This target offers a binder a mixed surface. Tyrosine, phenylalanine and tryptophan side chains lie beside other nonpolar groups, and positively charged lysines stand around them, with a glutamate close by. A partner has to cover the greasy, aromatic part while answering the charges at its margins, and a side chain that suits one part may be wrong for the other. The target is a Tudor domain-containing protein from Strongyloidea; Tudor domains are best known for recognizing methylated lysine or arginine. The binder is a small protein built of three helices. All structures and outcomes here were computed, not measured, so the effects described are likely but unproven.

Target sequence: MGKVLFEDDWCKITPDHLSIKCYYFPIGKRKKIDSTMIRGVYYVVQDLSDQWYKVKGWGMAITPCWWACDTLRCCHGSSNTYYNVVIDCGEATYKGFTVMNIGEFLRQLKLVAPHALYLNELPF

Starting binder sequence: SKERIRELAKEAIEILGKDLSEKQRQRMEDIVNEILKDILEDDNLGEAEERFVVMALYQIYHYLKYYYN

Co-folded model of the target and the binder:
């Protein structure tokens, strides 16, 4: 059982796993990703005007990415900054989800997946 | 049940796969198998999971038909 390094409403990081909450909406099942299998981490600020056609509130997008549930994706209030994060772990789809505190998220993820590529862009 | 979910996925892949190329069909099977591995970890599977699988398959089909060559 690993120590919790980061947790918010959408994800959790332990030494062994990145867990994405509410990944299979509406049944609510999480997705666990072995930290050693992470190949790429892509992150962008959520921007309603720029991203609405590249992402989805949940499920399979028009790109090769499955999105965990965030029904207000790119529509959150202006008092906070939200990010879309996309994981490449070598599976058939990219894994998309929301993160608020991107700085802390990236700092903690790099401790358990230092081998991965980290880019401030989407891979699609 | 797990068996019923597997049957639903198989039937949907066969039906929708007739409208897909061999490359698209293989990709569909890969994505569906990835999702099923996660869903079938649980033993308490009911109508909600069945409806989810059907909806997911249709979303994957739409992606493959129109955006994956």
């Amino acid at each position: 059982m690993g120590k919790v390094l980061f947790e918010d409403d959408w994800c959790k990081i332990t030494p062994d796993h990145l867990s994405i909450k509410c990944y299979y909406f509406p049944i609510g099942k999480r997705k666990k990703i072995d930290s050693t299998m992470i190949r790429g981490v892509y992150y962008v600020v959520q921007d309603l005007s720029d991203q609405w056609y590249k992402v989805k509130g949940w499920g399979m997008a028009i790109t090769p990415c499955w999105w965990a549930c965030d029904t207000l994706r790119c529509c959150h209030g202006s008092s906070n900054t939200y990010y879309n994060v996309v994981i490449d772990c070598g599976e058939a789809t990219y894994k998309g989800f929301t993160v608020m505190n991107i700085g802390e998220f990236l700092r903690q993820l790099k401790l358990v997946a230092p081998h991965a590529l980290y880019l401030n862009e989407l891979p699609f | 049940s797990k068996e019923r979910i597997r049957e639903l996925a198989k039937e949907a892949i066969e039906i929708l796969g007739k409208d897909l190329s061999e490359k698209q069909r293989q990709r569909m099977e890969d994505i569906v198998n990835e999702i099923l591995k996660d869903i079938l970890e649980d033993d308490n599977l009911g109508e909600a999971e069945e409806r989810f699988v059907v909806m997911a398959l249709y979303q994957i089909y739409h992606y493959l038909k129109y955006y994956y060559n």

In the starting model, binder helices 2 and 3 made the interface. They met target strand residues Lys31, Trp66 and Lys95 and several loops, including those holding Tyr24, Met60 and Glu91.

## Ile35Tyr

The first variant carried the mutation Ile35Tyr, in helix 2 of the binder. Set against the best design so far, here the starting design, it was predicted to be far worse. Ile35 had packed on the target's Tyr24 and Trp66. The new tyrosine could not be placed with confidence, so its contacts are unknown. The larger, more polar side chain probably suited this nonpolar spot poorly. The starting design was kept.

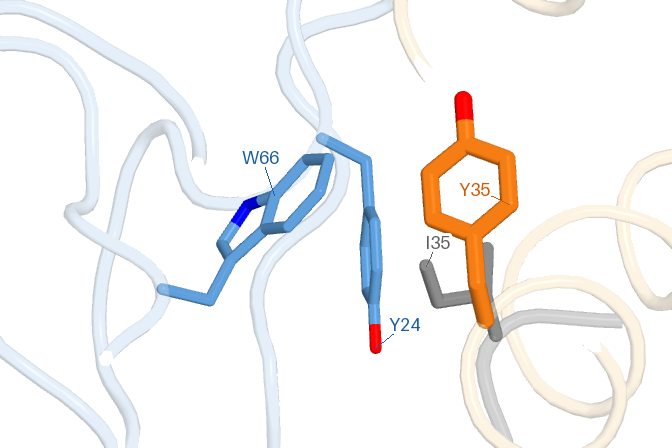
Ile35Tyr in close-up, with the old side chain in gray, the new one in orange and target residues Tyr24 and Trp66 in blue. Dashes in these pictures mark polar contacts in a single prediction; the description keeps to bonds found in a majority of the models.

## Glu34Gln

The next variant changed the neighboring helix 2 residue, Glu34Gln. Put simply, the mutation was predicted to make the binder hold the target less tightly. Glu34 had formed a salt bridge with the target's Lys95, hydrogen bonds to Thr93 and the backbone of Ala92, and packing contacts with Glu91 and Ala92. Gln34 kept only the packing on Glu91. Losing the negative charge, and with it the pairing to Lys95, likely mattered, even though Glu91 nearby is also negative. The starting design remained the best so far.

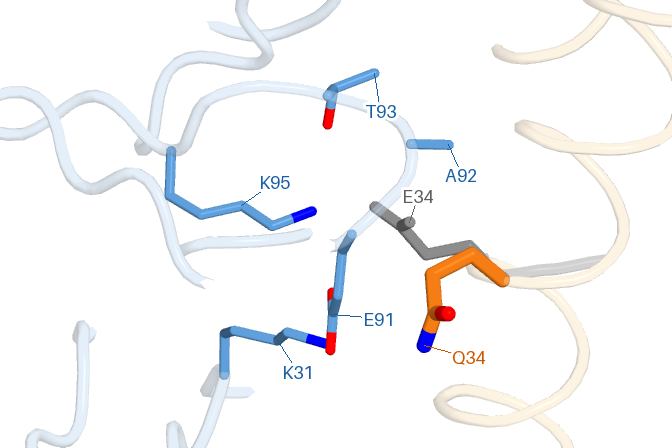
Glu34Gln in close-up, with target residues Lys31, Glu91, Ala92, Thr93 and Lys95.

## Tyr63Leu

This variant replaced an aromatic residue in helix 3 of the binder: Tyr63Leu. The predicted effect on binding was strongly unfavorable. Tyr63 had packed on the target's Met60, Ile62, Thr63 and Pro64. Leu63 still met Met60 and Ile62, and added Ala61, but lost Thr63 and Pro64. The binder's Tyr68 gained contacts with Met60, Ala61 and Ile62, while Arg27, Asp42 and Gln59 each lost a polar contact. The smaller, non-aromatic side chain probably covered this loop less well. The mutation was not carried forward.

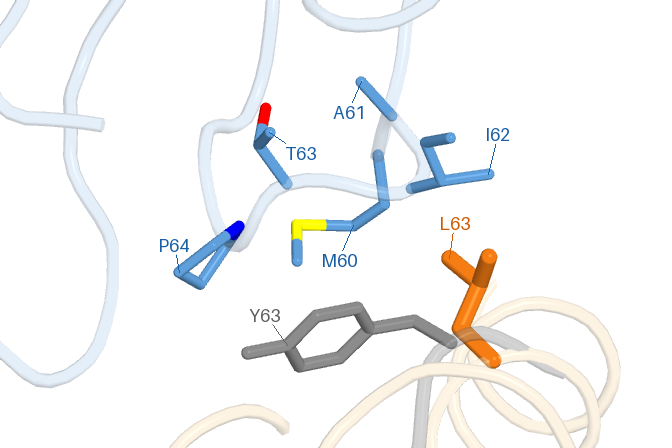
Tyr63Leu in close-up, with target residues Met60, Ala61, Ile62, Thr63 and Pro64.

## Ile60Met

Here the mutation was Ile60Met, in helix 3 of the binder. Summed up in a word, its predicted effect was "worse". Ile60 had made only slight contact with the target's Met60, and Met60 in the binder did the same. The contacts therefore do not explain the result, and the starting design stood.

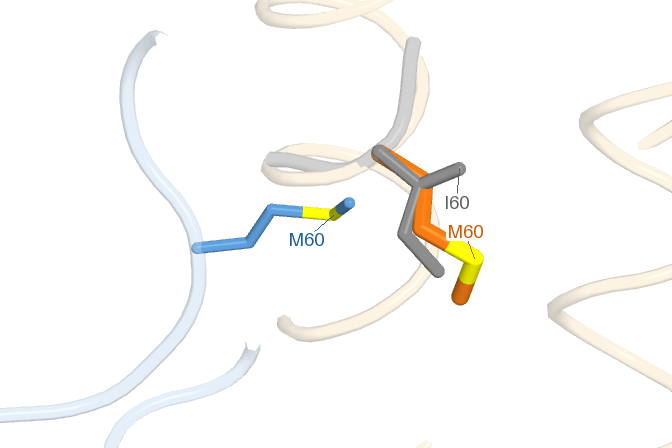
Ile60Met in close-up, with target residue Met60.

## Ile31Leu and Ile60Pro

This variant combined Ile31Leu in helix 2 with Ile60Pro in helix 3. The pair was evaluated for its effect on binding, and the computed call was strongly unfavorable. Ile31 had packed on the target's Thr93, whereas Leu31 packed on Ala92. Pro60 touched the target's Met60 as lightly as Ile60 had. Elsewhere, Ile39 lost Tyr24, Phe52 exchanged Trp66 for Pro26, Met55 lost Trp58, and Gln59 gained Trp66. Proline fits poorly inside a helix, which may have disturbed helix 3, but the two mutations cannot be separated here. Neither was kept.

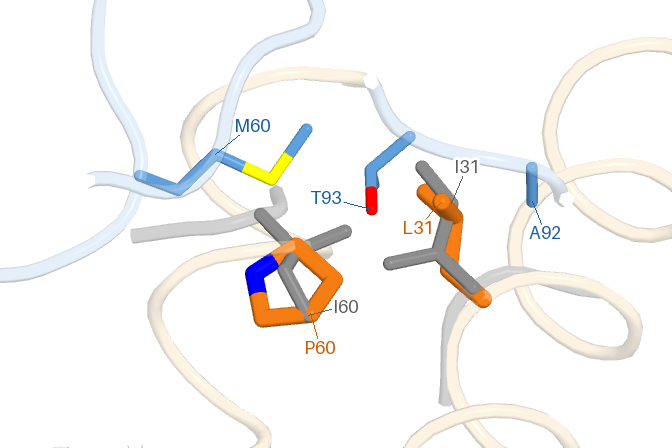
Ile31Leu and Ile60Pro in close-up, with target residues Met60, Ala92 and Thr93.

## Asp19Glu

The next mutation, Asp19Glu, lay in helix 1 of the binder. Compared with the best design so far, it was predicted to be better. Neither Asp19 nor Glu19 had a steady contact with the target. The change kept the negative charge and lengthened the side chain slightly, but the contacts offer no reason for the gain. This variant became the best design so far, and Glu19 was carried forward.

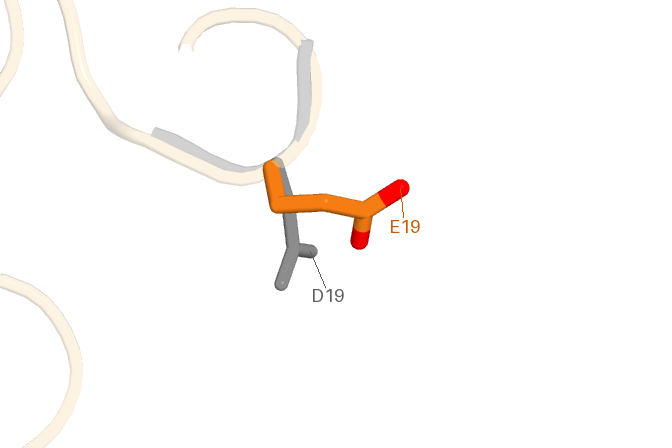
Asp19Glu in close-up, with no target residue close enough to be drawn.

## Glu34Ala

Position 34 was changed again, this time by Glu34Ala. Put simply, the binder was predicted to grip the target less tightly with this mutation. The salt bridge with the target's Lys95 disappeared, as did the hydrogen bonds to Thr93 and the Ala92 backbone. Ala34 only grazed Tyr24 and Glu91. A small, uncharged side chain probably could not replace what glutamate had supplied. The design with Glu19 stayed in place.

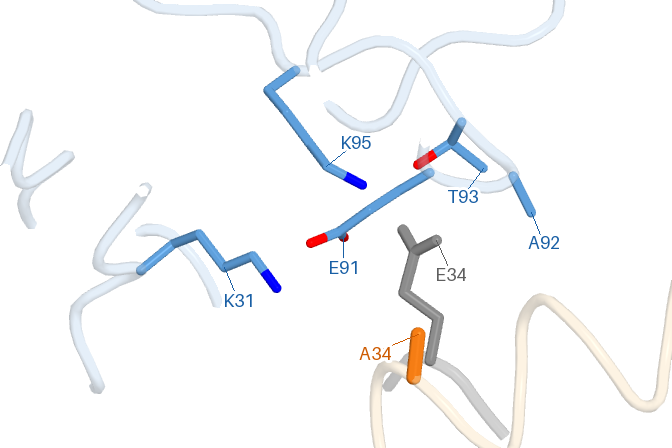
Glu34Ala in close-up, with target residues Lys31, Glu91, Ala92, Thr93 and Lys95.

## Ile60Val

This variant trimmed the helix 3 residue by Ile60Val. The predicted effect on binding was essentially null. Both Ile60 and Val60 lightly touched the target's Met60 and Trp66. The two side chains are similar in size and both nonpolar, which likely explains the near tie. The best design so far kept Ile60.

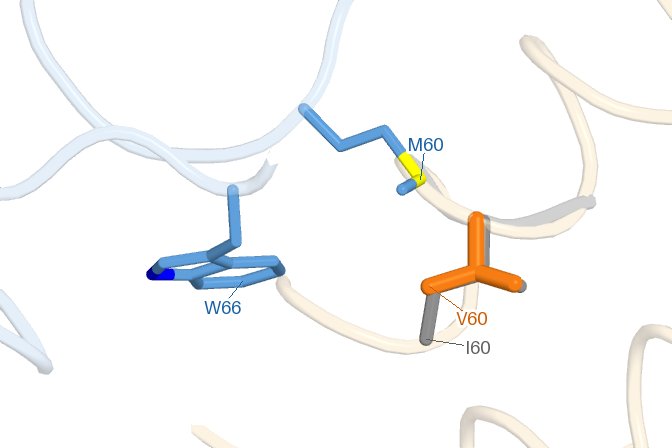
Ile60Val in close-up, with target residues Met60 and Trp66.

## Glu34Asp and Asp38Phe

Two helix 2 residues changed together: Glu34Asp and Asp38Phe. In a word, the predicted result was "far worse". Glu34 had held Lys95, Thr93 and the Ala92 backbone. Asp38 had formed a salt bridge with the target's Lys31, a hydrogen bond to Tyr24 and packing contacts with both, while its own backbone made a hydrogen bond to Lys29. Neither replacement was placed confidently. Phenylalanine cannot offer the charge that paired with Lys31, a likely handicap, but the pair does not show how much each mutation cost. Both were dropped.

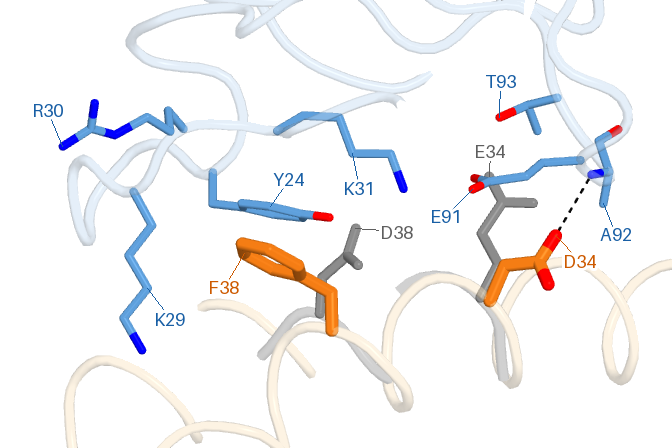
Glu34Asp and Asp38Phe in close-up, with target residues Tyr24, Lys29, Arg30, Lys31, Glu91, Ala92 and Thr93.

## Ile35Tyr and Phe52Ala

Ile35Tyr returned, now joined by Phe52Ala in helix 3. The pair was evaluated for its effect on binding, and the prediction was strongly unfavorable. Ile35 had packed on the target's Tyr24 and Trp66; Phe52 had covered Tyr24, Phe25, Ile27 and Trp66. Neither new side chain had a confident position. Alanine is much too small to cover what phenylalanine had, a plausible part of the loss, though Ile35Tyr had already scored far worse alone. The best design so far was unchanged.

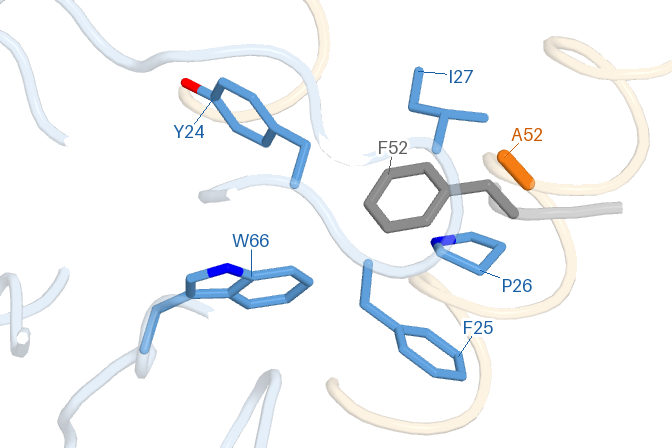
Phe52Ala, from the variant that also carried Ile35Tyr, in close-up with target residues Tyr24, Phe25, Pro26, Ile27 and Trp66.

## Gln59Asp

This mutation, Gln59Asp, fell in helix 3 of the binder. Against the best design so far, the variant was predicted to be far worse. Gln59 had made hydrogen bonds to the target's Lys56 and the backbone of Met60, and had packed on Trp58. Asp59 kept the Met60 bond and formed a salt bridge with Lys56, but lost Trp58. The shorter side chain's loss of that aromatic contact may have outweighed the new charge pairing. Gln59 was retained.

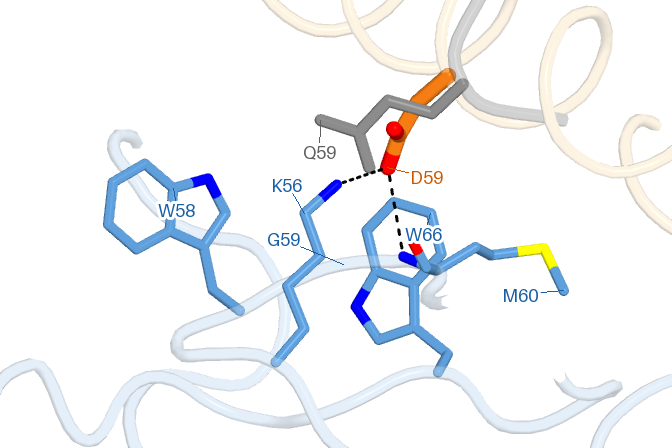
Gln59Asp in close-up, with target residues Lys56, Trp58, Gly59, Met60 and Trp66.

## Ala12Gln and Ile60Val

Ile60Val was tried again, together with Ala12Gln in helix 1. Put simply, the pair was predicted to make the binder hold the target more tightly. Position 12 had no steady target contact before or after. Val60 now packed on the target's Met60, where Ile60 had only brushed Met60 and Trp66. Because Ile60Val alone had been about neutral, the gain may depend on Ala12Gln or on the combination; the contacts do not settle which. Both mutations were carried forward, alongside Glu19, in the new best design so far.

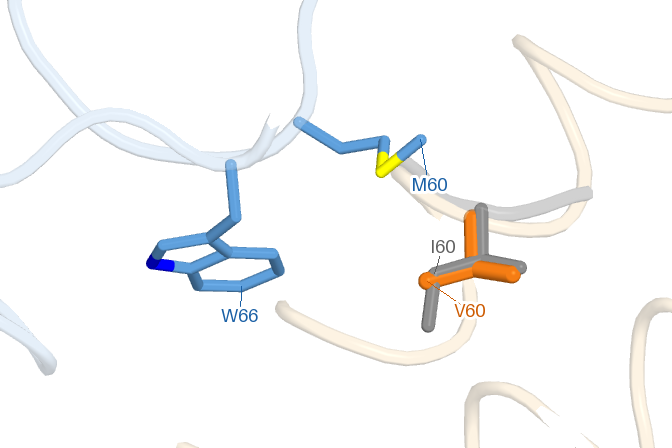
Ile60Val, from the variant that also carried Ala12Gln, in close-up with target residues Met60 and Trp66.

## Ser1Gly

The next variant changed the binder's first residue, in a loop, by Ser1Gly. Its predicted effect on binding was about neutral. Neither serine nor glycine had a steady contact with the target, which fits the lack of change. The best design so far kept Ser1.

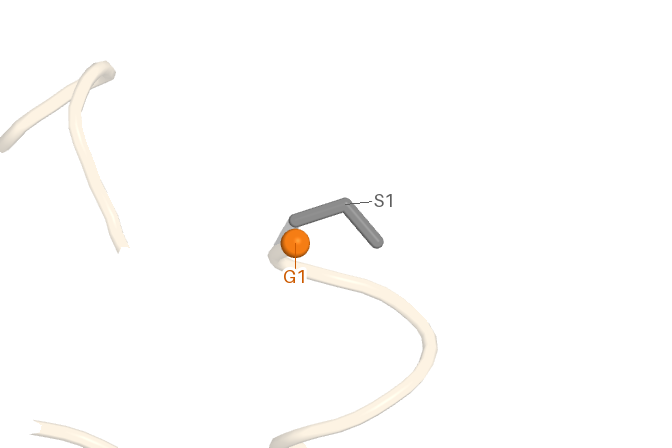
Ser1Gly in close-up, with no target residue close enough to be drawn.

## Glu7Gln and Tyr58Arg

This variant joined Glu7Gln in helix 1 to Tyr58Arg in helix 3. In a word, the prediction was "neutral". Neither position had a steady target contact before or after, so the altered charges probably had little to act on at the interface. Neither mutation was adopted.

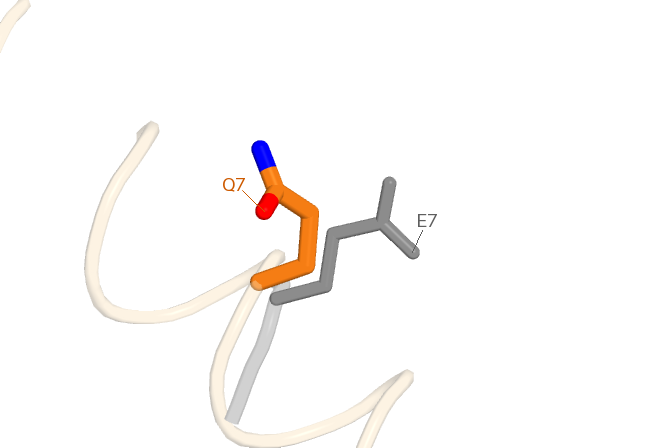
Glu7Gln, from the variant that also carried Tyr58Arg, in close-up with no target residue close enough to be drawn.

## Leu64Ala

Leu64Ala shortened a nonpolar side chain in helix 3. It was evaluated for its effect on binding, and the predicted call was neutral. Position 64 had no steady contact with the target in either form. Elsewhere, the binder's Ile31 gained packing on the target's Met60, while Gln59 lost its hydrogen bond to Lys56. These shifts came with no clear net change, and Leu64 stayed.

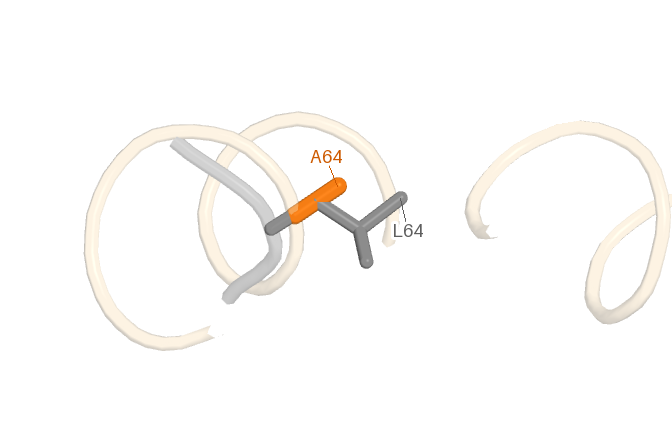
Leu64Ala in close-up, with no target residue close enough to be drawn.

## Ser1Gly and Glu41Ala

Ser1Gly appeared again, paired with Glu41Ala in helix 2. Against the best design so far, this variant was predicted to be about equivalent. Position 1 again had no steady contact. Glu41 had formed a salt bridge with the target's Lys29, and Ala41 had none. Asp42 also pairs with Lys29, which may be why the loss cost little. Neither mutation was carried forward.

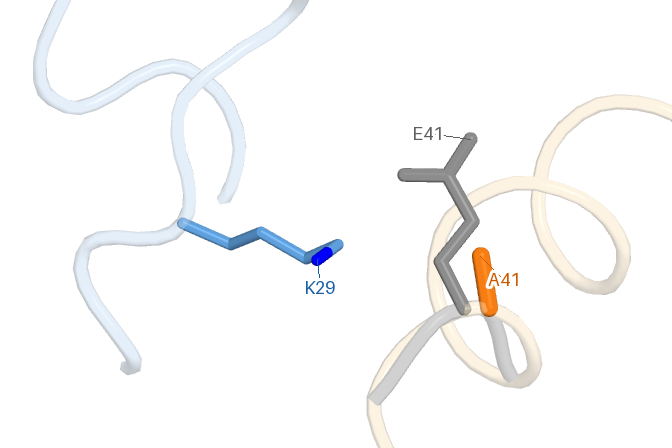
Glu41Ala, from the variant that also carried Ser1Gly, in close-up with target residue Lys29.

## The final design

The overall best was the variant with Ala12Gln, Asp19Glu and Ile60Val, predicted to bind better than the starting design. Its main interface was largely that of the start, with Val60 now packing on the target's Met60.

Final binder sequence: SKERIRELAKEQIEILGKELSEKQRQRMEDIVNEILKDILEDDNLGEAEERFVVMALYQVYHYLKYYYN

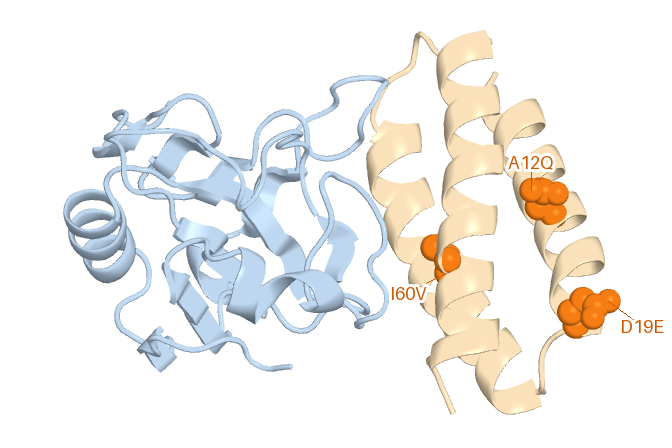
The whole final complex, with the target in pale blue, the binder in pale orange and the side chains that differ from the start as orange spheres.

## What this target wants from a binder

The predictions favor a nonpolar, moderately sized side chain at binder position 35, facing Tyr24 and Trp66; tyrosine there was far worse both alone and in a pair. At 34 they favor glutamate, which reaches Lys95, Thr93 and the Ala92 backbone; glutamine and alanine each fell short. At 63 they favor tyrosine over leucine against the loop from Met60 to Pro64, and at 59 glutamine over aspartate, which lost Trp58.

Other lessons are less certain. Aromatic Phe52 and negative Asp38 made broad contacts, but their replacements were tested only alongside other mutations, as was Ile31Leu. Position 60 accepted valine, while methionine was worse and proline appeared only in a poor pair. The salt bridge from Glu41 seemed dispensable.

The predictions therefore advise against putting bulk at 35, removing the charge at 34, or shortening 59 or 63. Positions away from the interface were often neutral, yet Asp19Glu helped without touching the target, so a lack of contact did not guarantee a lack of effect.